Substitutions in a minibinder directed at a DUF2185 domain-containing protein

The target was a DUF2185 domain-containing protein from Oscillospiraceae.

Target sequence: MAHFPFTERPDLLVLTCTHVLEGGDVKLVCHHFDDNTWEFMCGGEHTEEDAIVMSVGELCEMDASLNLLCDLPVGAAASRRSRQHAWQRGRISGEDFYPAADSRMH

Starting binder sequence: VKLSERELFLRFLRRIVRKMIRVLNQDPDVSADEMESYLREFFREIVGRKTEETDEMEERIISAVMAIFRAVKARLA

In silico complex, binder last:
């Protein structure tokens, strides 16, 4: 069995978007407290037709760097500029990502 | 609040999709009728008011989310 370091089972269904399914980078990951769900999103603008459901195991097979977030706590989020950049952990408040180490707008 | 109608719609859509996912993860055998009922109840709870605009938004959101649900169920079958 492939190494899958999340505590969740690999067949757990999660929210993602068509852009990720089509090969785009996952740039925003959220582990929601109130409903215990995960989102793995491209971080761009979305329409209602862009939402899709995949298993977390399927996503990790497509991009093994998502395994780095296996210990992302409930209520936390992570963001990155691309697959070649390190994850920056934080939280979502409203629609805004708020990094744990404060970053000013450039 | 200064959210556009489109931004508000997408926020509610995402919450309803997450509700559908939570139900599916806990009960993979849930029927379409049961799922729709759960999603309508949850939408009405989080919106908290009933107007012609919220009724129209409910129908658009439920239609979109039930299409996702059917696609997921078909893939898992």
């Amino acid at each position: 069995m492939a190494h899958f370091p999340f505590t969740e089972r690999p067949d757990l269904l999660v929210l993602t978007c068509t852009h990720v399914l089509e090969g785009g980078d996952v740039k925003l990951v959220c582990h929601h407290f109130d409903d215990n769900t995960w989102e793995f999103m491209c971080g761009g603008e979305h329409t209602e037709e862009d939402a899709i459901v995949m298993s977390v195991g399927e996503l990790c097979e497509m991009d093994a760097s998502l395994n780095l977030l296996c210990d992302l706590p409930v209520g936390a989020a992570a963001s990155r500029r691309s697959r070649q950049h390190a994850w920056q952990r934080g939280r979502i408040s409203g629609e805004d990502f708020y990094p744990a180490a404060d970053s000013r707008m450039h | 609040v200064k959210l556009s109608e489109r931004e508000l719609f997408l926020r509610f859509l995402r919450r309803i999709v997450r509700k559908m996912i939570r139900v599916l993860n806990q009960d993979p055998d849930v029927s379409a009728d049961e799922m729709e009922s759960y999603l309508r109840e949850f939408f009405r709870e989080i919106v908290g008011r009933k107007t012609e605009e919220t009724d129209e938004m409910e129908e658009r959101i439920i239609s979109a989310v039930m299409a996702i649900f059917r696609a997921v169920k078909a893939r898992l079958a």

All structures and outcomes described here were predicted by computation, and none was checked by experiment.

1. F9H/I21E/I68W scored far below the starting design, which remained the current lead. The variant could not be placed reliably on the target. In the lead, I21 on binder helix 1 lay against target L13, V14, L15 and V53, while F9 met target E48 and I68, on helix 3, met target A51. Burying a carboxylate in the nonpolar patch around I21 was probably costly, although the other substitutions may have contributed.

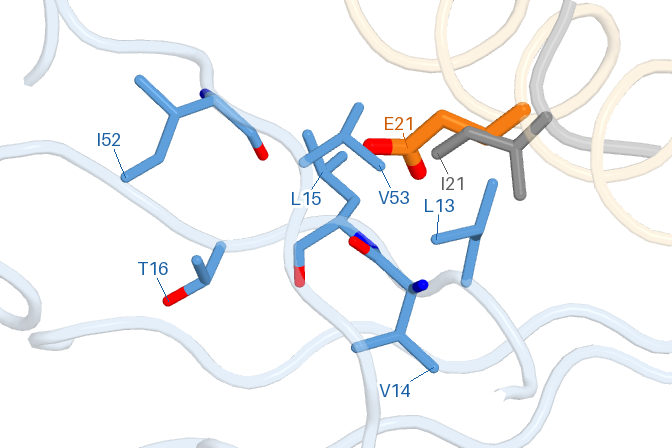
I21E laid onto the lead's pose near target L13, V14, L15 and V53, with the old side chain gray, the new one orange and target residues blue. In every panel, a dashed line is a polar contact in that particular model; the discussion ignores those that don't recur across predictions.

2. F9N/L13K/R22N scored level with the current lead and was not retained. Binder positions 9 and 13 lost their packing against target E48, K13 only grazed target E49, and N22 kept little of the arginine's contact with target D35 and T37. Binder R18 also lost its bonds to target H32 and E39, so these interactions appeared dispensable here.

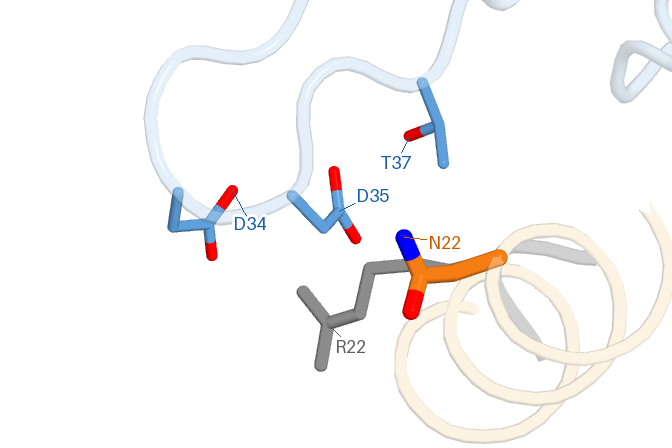
R22N beside target D34, D35 and T37.

3. L10F/R11E/R22M/N25G made no appreciable difference, and the lead stood. Binder F10 reached target M41, H46 and T47, and M22 stayed against target D35. However, E11 replaced a salt bridge to target E95 with a like-charge pairing, and G25 gave up the asparagine's hydrogen bonds to target R9 and L13. Either these losses mattered little or new packing offset them.

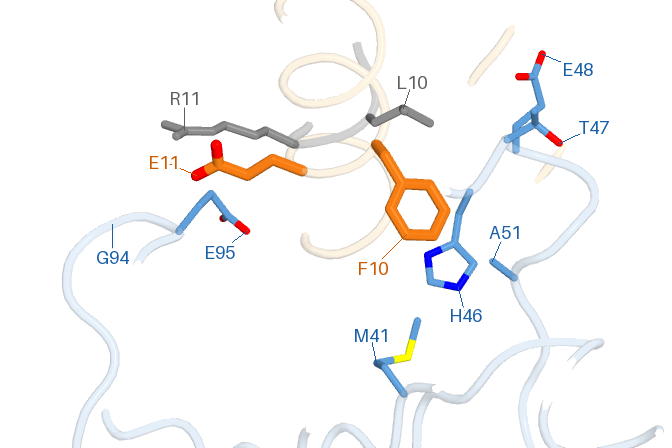
L10F and R11E with target M41, H46, T47 and E95.

4. With F9I/R11E/R18H/L24K, the design scored far below the current lead. Binder R18 had formed salt bridges with target D35 and E39; the shorter, mostly neutral histidine instead hydrogen-bonded to target T37 and E39. K24 scarcely reached target L13, and binder I21 lost contact with target L15 and V53. Poorer charge pairing and a loosened hydrophobic patch were both plausible causes.

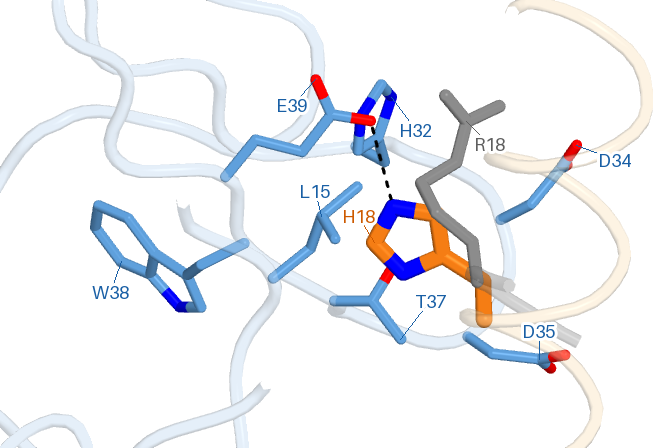
R18H among target H32, D35, T37 and E39.

5. L10I/R18K/I21Q/V72L also scored far below the lead. No dependable binding mode emerged, so the new contacts could not be read. Three substitutions preserved side-chain character, whereas I21Q put a polar amide where isoleucine had met the target's leucines and valines. That made it the likeliest cause, though it was not isolated.

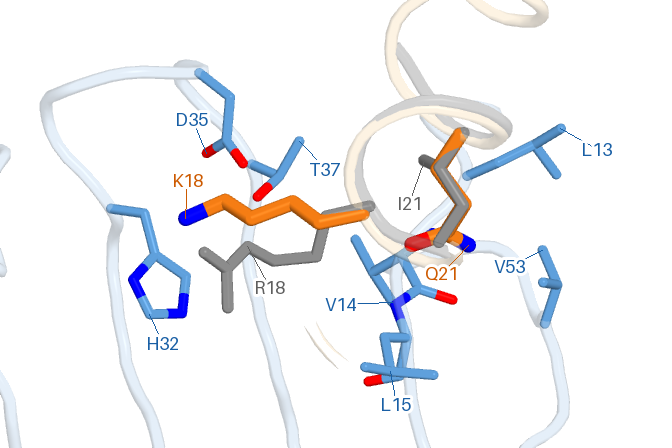
R18K and I21Q superimposed on the lead's pose, with target L13, L15, H32, D35 and V53.

6. The design carrying L10V/L24Y/R75I scored far below the current lead. V10 still contacted target T47 and E48, and Y24 still lay against target L13. On binder helix 3, I75 lost the arginine's hydrogen bond to the target V53 backbone and its salt bridge to target E58, while I68 left target A51. The contacts did not clearly account for so large a drop.

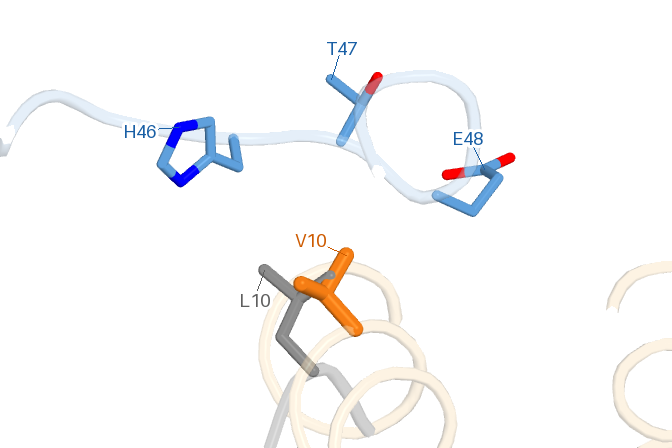
L10V next to target H46, T47 and E48.

7. R11I/R14H/R75A scored on a par with the lead and was set aside. Removing these binder arginines eliminated salt bridges to target E95, E39 and E58, respectively, which suggested that none was essential. It also made the loss of R75 an unlikely sole explanation for design 6.

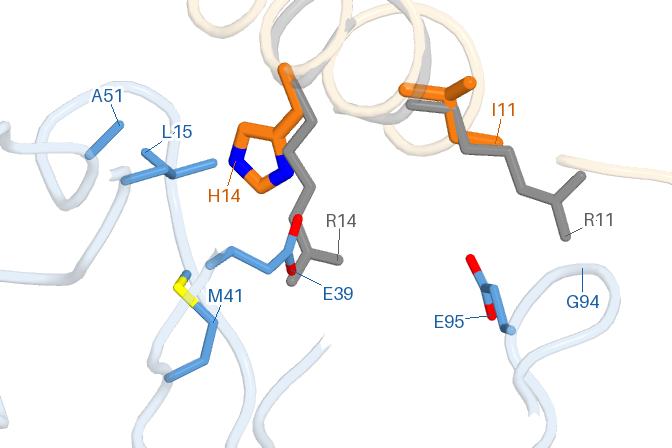
R14H and R11I with target L15, E39 and E95.

8. For I21E/N25E/R75K, the score fell far below that of the current lead, and the binder's placement was too uncertain to interpret. Two carboxylates had replaced residues that met the target's nonpolar stretch from L12 to L15. Since positions 25 and 75 had tolerated truncation in designs 3 and 7, suspicion again fell on a polar residue at binder position 21.

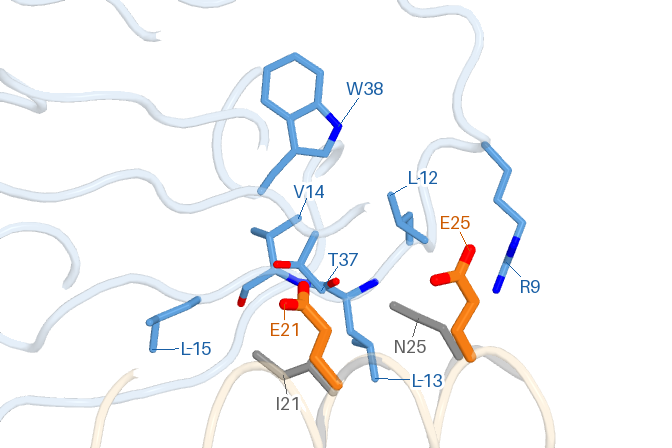
I21E and N25E laid onto the lead's pose near target R9, L12, L13, V14 and L15.

9. L10M/R14H/A64H scored above the current lead and replaced it. A64, on binder helix 3, had made no steady contact, whereas histidine rested against target E48 and hydrogen-bonded to its backbone. The flexible M10 added target H46 to the leucine's contacts with T47 and E48. H14 kept contact with target L15 but lost the salt bridge to target E39. The added contacts plausibly explained the gain, although no substitution could be credited alone.

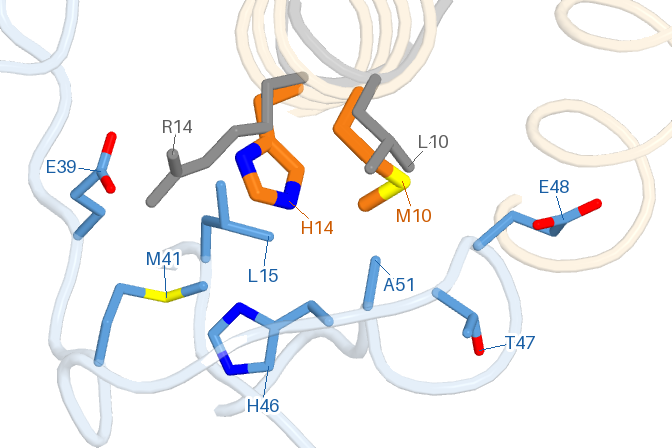
L10M and R14H with target L15, E39, H46, T47 and E48.

10. Adding R11I/L13F/K19Q/A71T gave a design that scored above the lead, and all four substitutions were carried forward. The larger ring of binder F13 spanned target E48 and A51, where leucine had met only E48. I11 gave up the salt bridge to target E95, Q19 brushed target D35, and T71 made no steady contact. Elsewhere, binder R6 exchanged a hydrogen bond to the target H46 backbone for a salt bridge to target E48, R18 gained a bridge to target D34, and M10 lost some packing. Aromatic coverage and the rearranged charge pairs may both have helped.

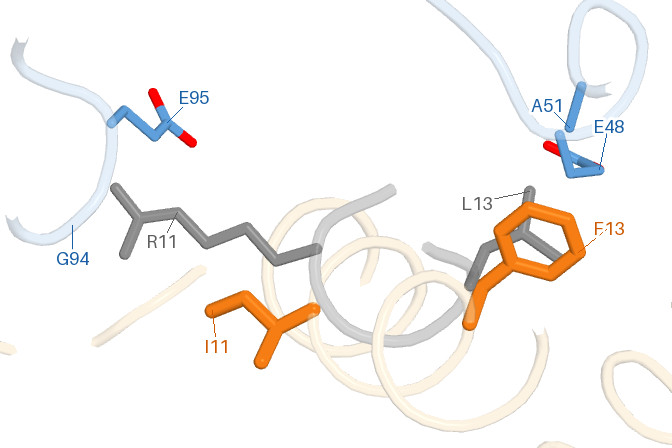
L13F and R11I with target E48, A51 and E95.

11. F13Y/L24F/N25S/H64N scored below the current lead, now design 10. Y13 kept the ring's contacts and gained a hydrogen bond to the target E48 backbone, but N64 lost the histidine's bond to that backbone. F24 still met target L13, while the short S25 lost the hydrogen bonds to target R9 and L13. The losses may have outweighed the gain, although design 3 argued against blaming position 25 alone.

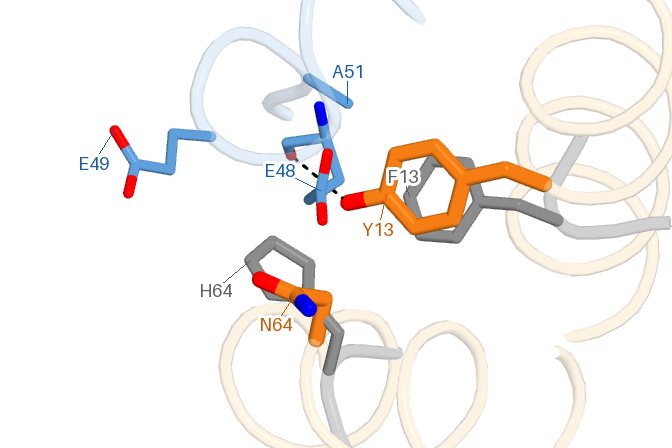
F13Y and H64N beside target E48, E49 and A51.

12. I21Q/N25W/R75E scored far below the lead and yielded no trustworthy model of the complex. As in designs 1, 5 and 8, this accompanied a polar replacement for binder I21. A bulky tryptophan at position 25, or a glutamate unable to donate the arginine's hydrogen bond to target V53, could have added to the penalty.

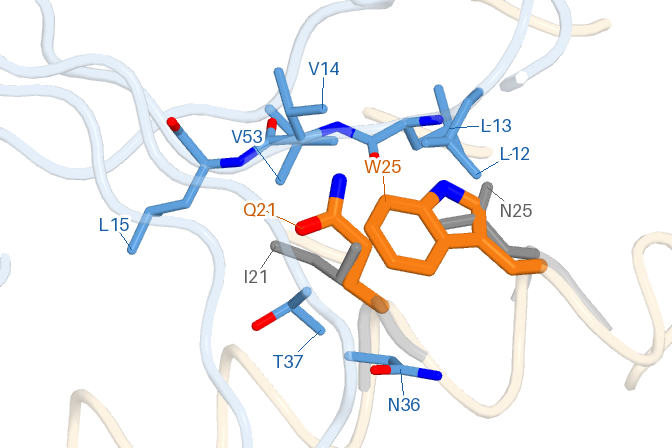
I21Q and N25W superimposed on the lead's pose, with target L12, L13, V14, L15 and V53.

13. The combination R6K/F13W/R18P/H64F scored below the current lead. Binder W13 spread across target L15, M41, H46, D50 and A51, but several polar interactions disappeared. K6 lost the salt bridge to target E48, P18 lost those to target D34 and D35, and F64 could not hydrogen-bond to the target E48 backbone. Proline may also have strained helix 1. The broader packing apparently did not compensate.

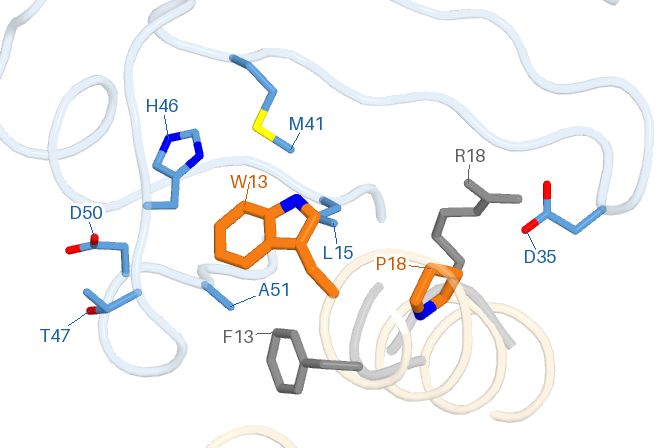
F13W and R18P with target L15, D35, M41, H46 and A51.

14. R15Y/R18K/I21Y scored far below the lead. Neither Y15 nor K18 kept the arginines' salt bridges to target D34, although K18 still paired with target D35. Y21 retained the isoleucine's partners, reached target T37 and hydrogen-bonded to the target W38 backbone. The ring may have fitted the patch poorly despite its extra contacts, but that could not be separated from the lost charge pairs.

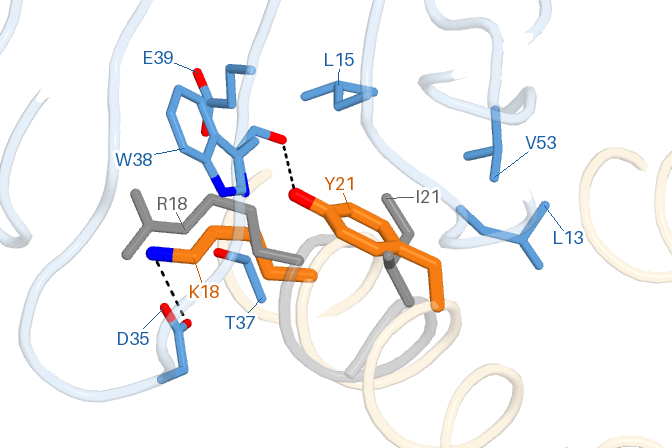
I21Y and R18K among target L13, L15, D35, T37, W38 and V53.

15. With H14W/R22H/N25F/H64K, the score was again far below that of the current lead. W14 gained packing against target L15, M41, H46 and A51, H22 bonded to the target D35 backbone, and K64 paired with target E49. Meanwhile, F25 lost the asparagine's hydrogen bonds, and binder V17, I21 and I68 lost contact with target L15, V14 and A51, respectively. The added bulk may have lifted the helices away from the nonpolar surface.

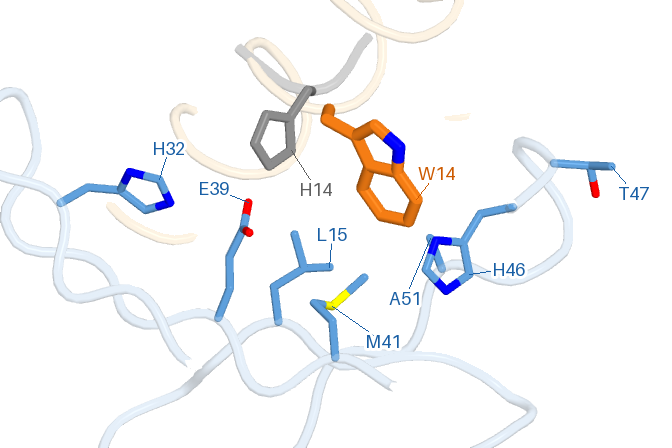
H14W with target L15, M41, H46 and A51.

16. M10H/I68W/V72L scored far below the lead. Binder W68 extended from target A51 to I52 and V53, but L72 lost target L13, and H10 only skimmed target H46 and E48. Binder R6, F13 and V17 also lost interactions with target E48, A51 and L15, respectively. One reading was that larger side chains on helix 3 disturbed the seating of helix 1.

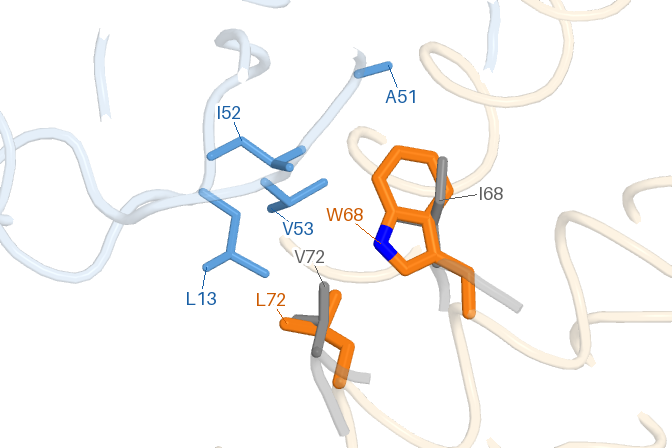
I68W and V72L beside target L13, A51, I52 and V53.

17. M20V/R22K/H64K scored about the same as the current lead and was not adopted. V20 gave up a marginal contact with target V53, and K22 stayed against target D35. K64 traded the hydrogen bond to the target E48 backbone for a salt bridge to target E49. This exchange seemed acceptable, suggesting that H64K alone had not caused the drop in design 15.

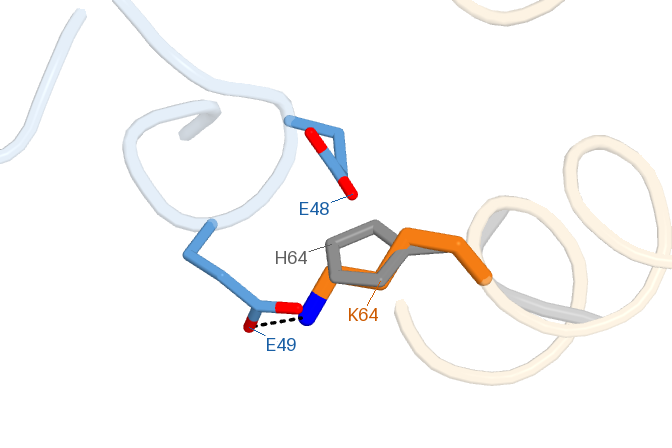
H64K next to target E48 and E49.

Design 10 was the best overall. It carried L10M/R11I/L13F/R14H/K19Q/A64H/A71T, scored far above the starting design and had a confidently predicted interface.

Final binder sequence: VKLSERELFMIFFHRIVRQMIRVLNQDPDVSADEMESYLREFFREIVGRKTEETDEMEERIISHVMAIFRTVKARLA

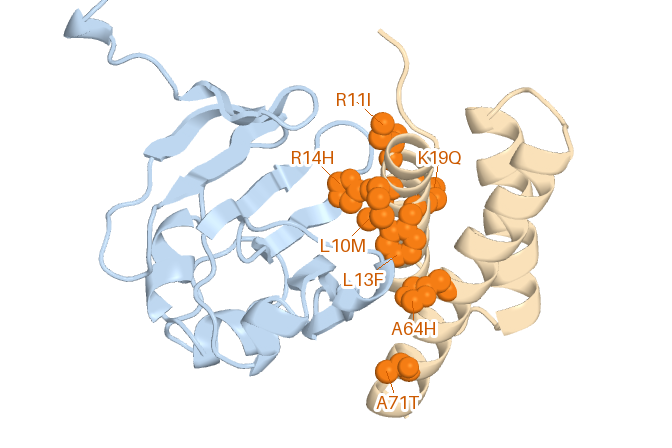
The whole final complex, with the target pale blue, the binder pale orange and side chains that differ from the start as orange spheres.

The predictions favored a hydrophobic center built on binder I21, set against target L13, V14, L15 and V53 and surrounded by the aliphatic binder residues V17, L24, I68 and V72. Every design that replaced I21, L24, I68 or V72 scored below its lead, although always alongside other substitutions. Near target T47 to A51, the preferred binder combined methionine at position 10, phenylalanine at 13 and a hydrogen-bonding histidine at 64, where lysine also appeared acceptable.

Around that center, the models favored arginines facing target acids: binder R18 at D34 and D35, R15 at D34 and R6 at E48. All designs lacking R18 scored lower, whereas the binder's arginines at 11, 14, 22 and 75 appeared replaceable. Binder N25 supplied hydrogen bonds to target R9 and L13, though one design tolerated their loss. The changes to avoid, on these predictions, were polar or aromatic residues at position 21, removal of R18, and extra bulk at 14, 24, 68 or 72, where a new contact often came at the expense of existing packing.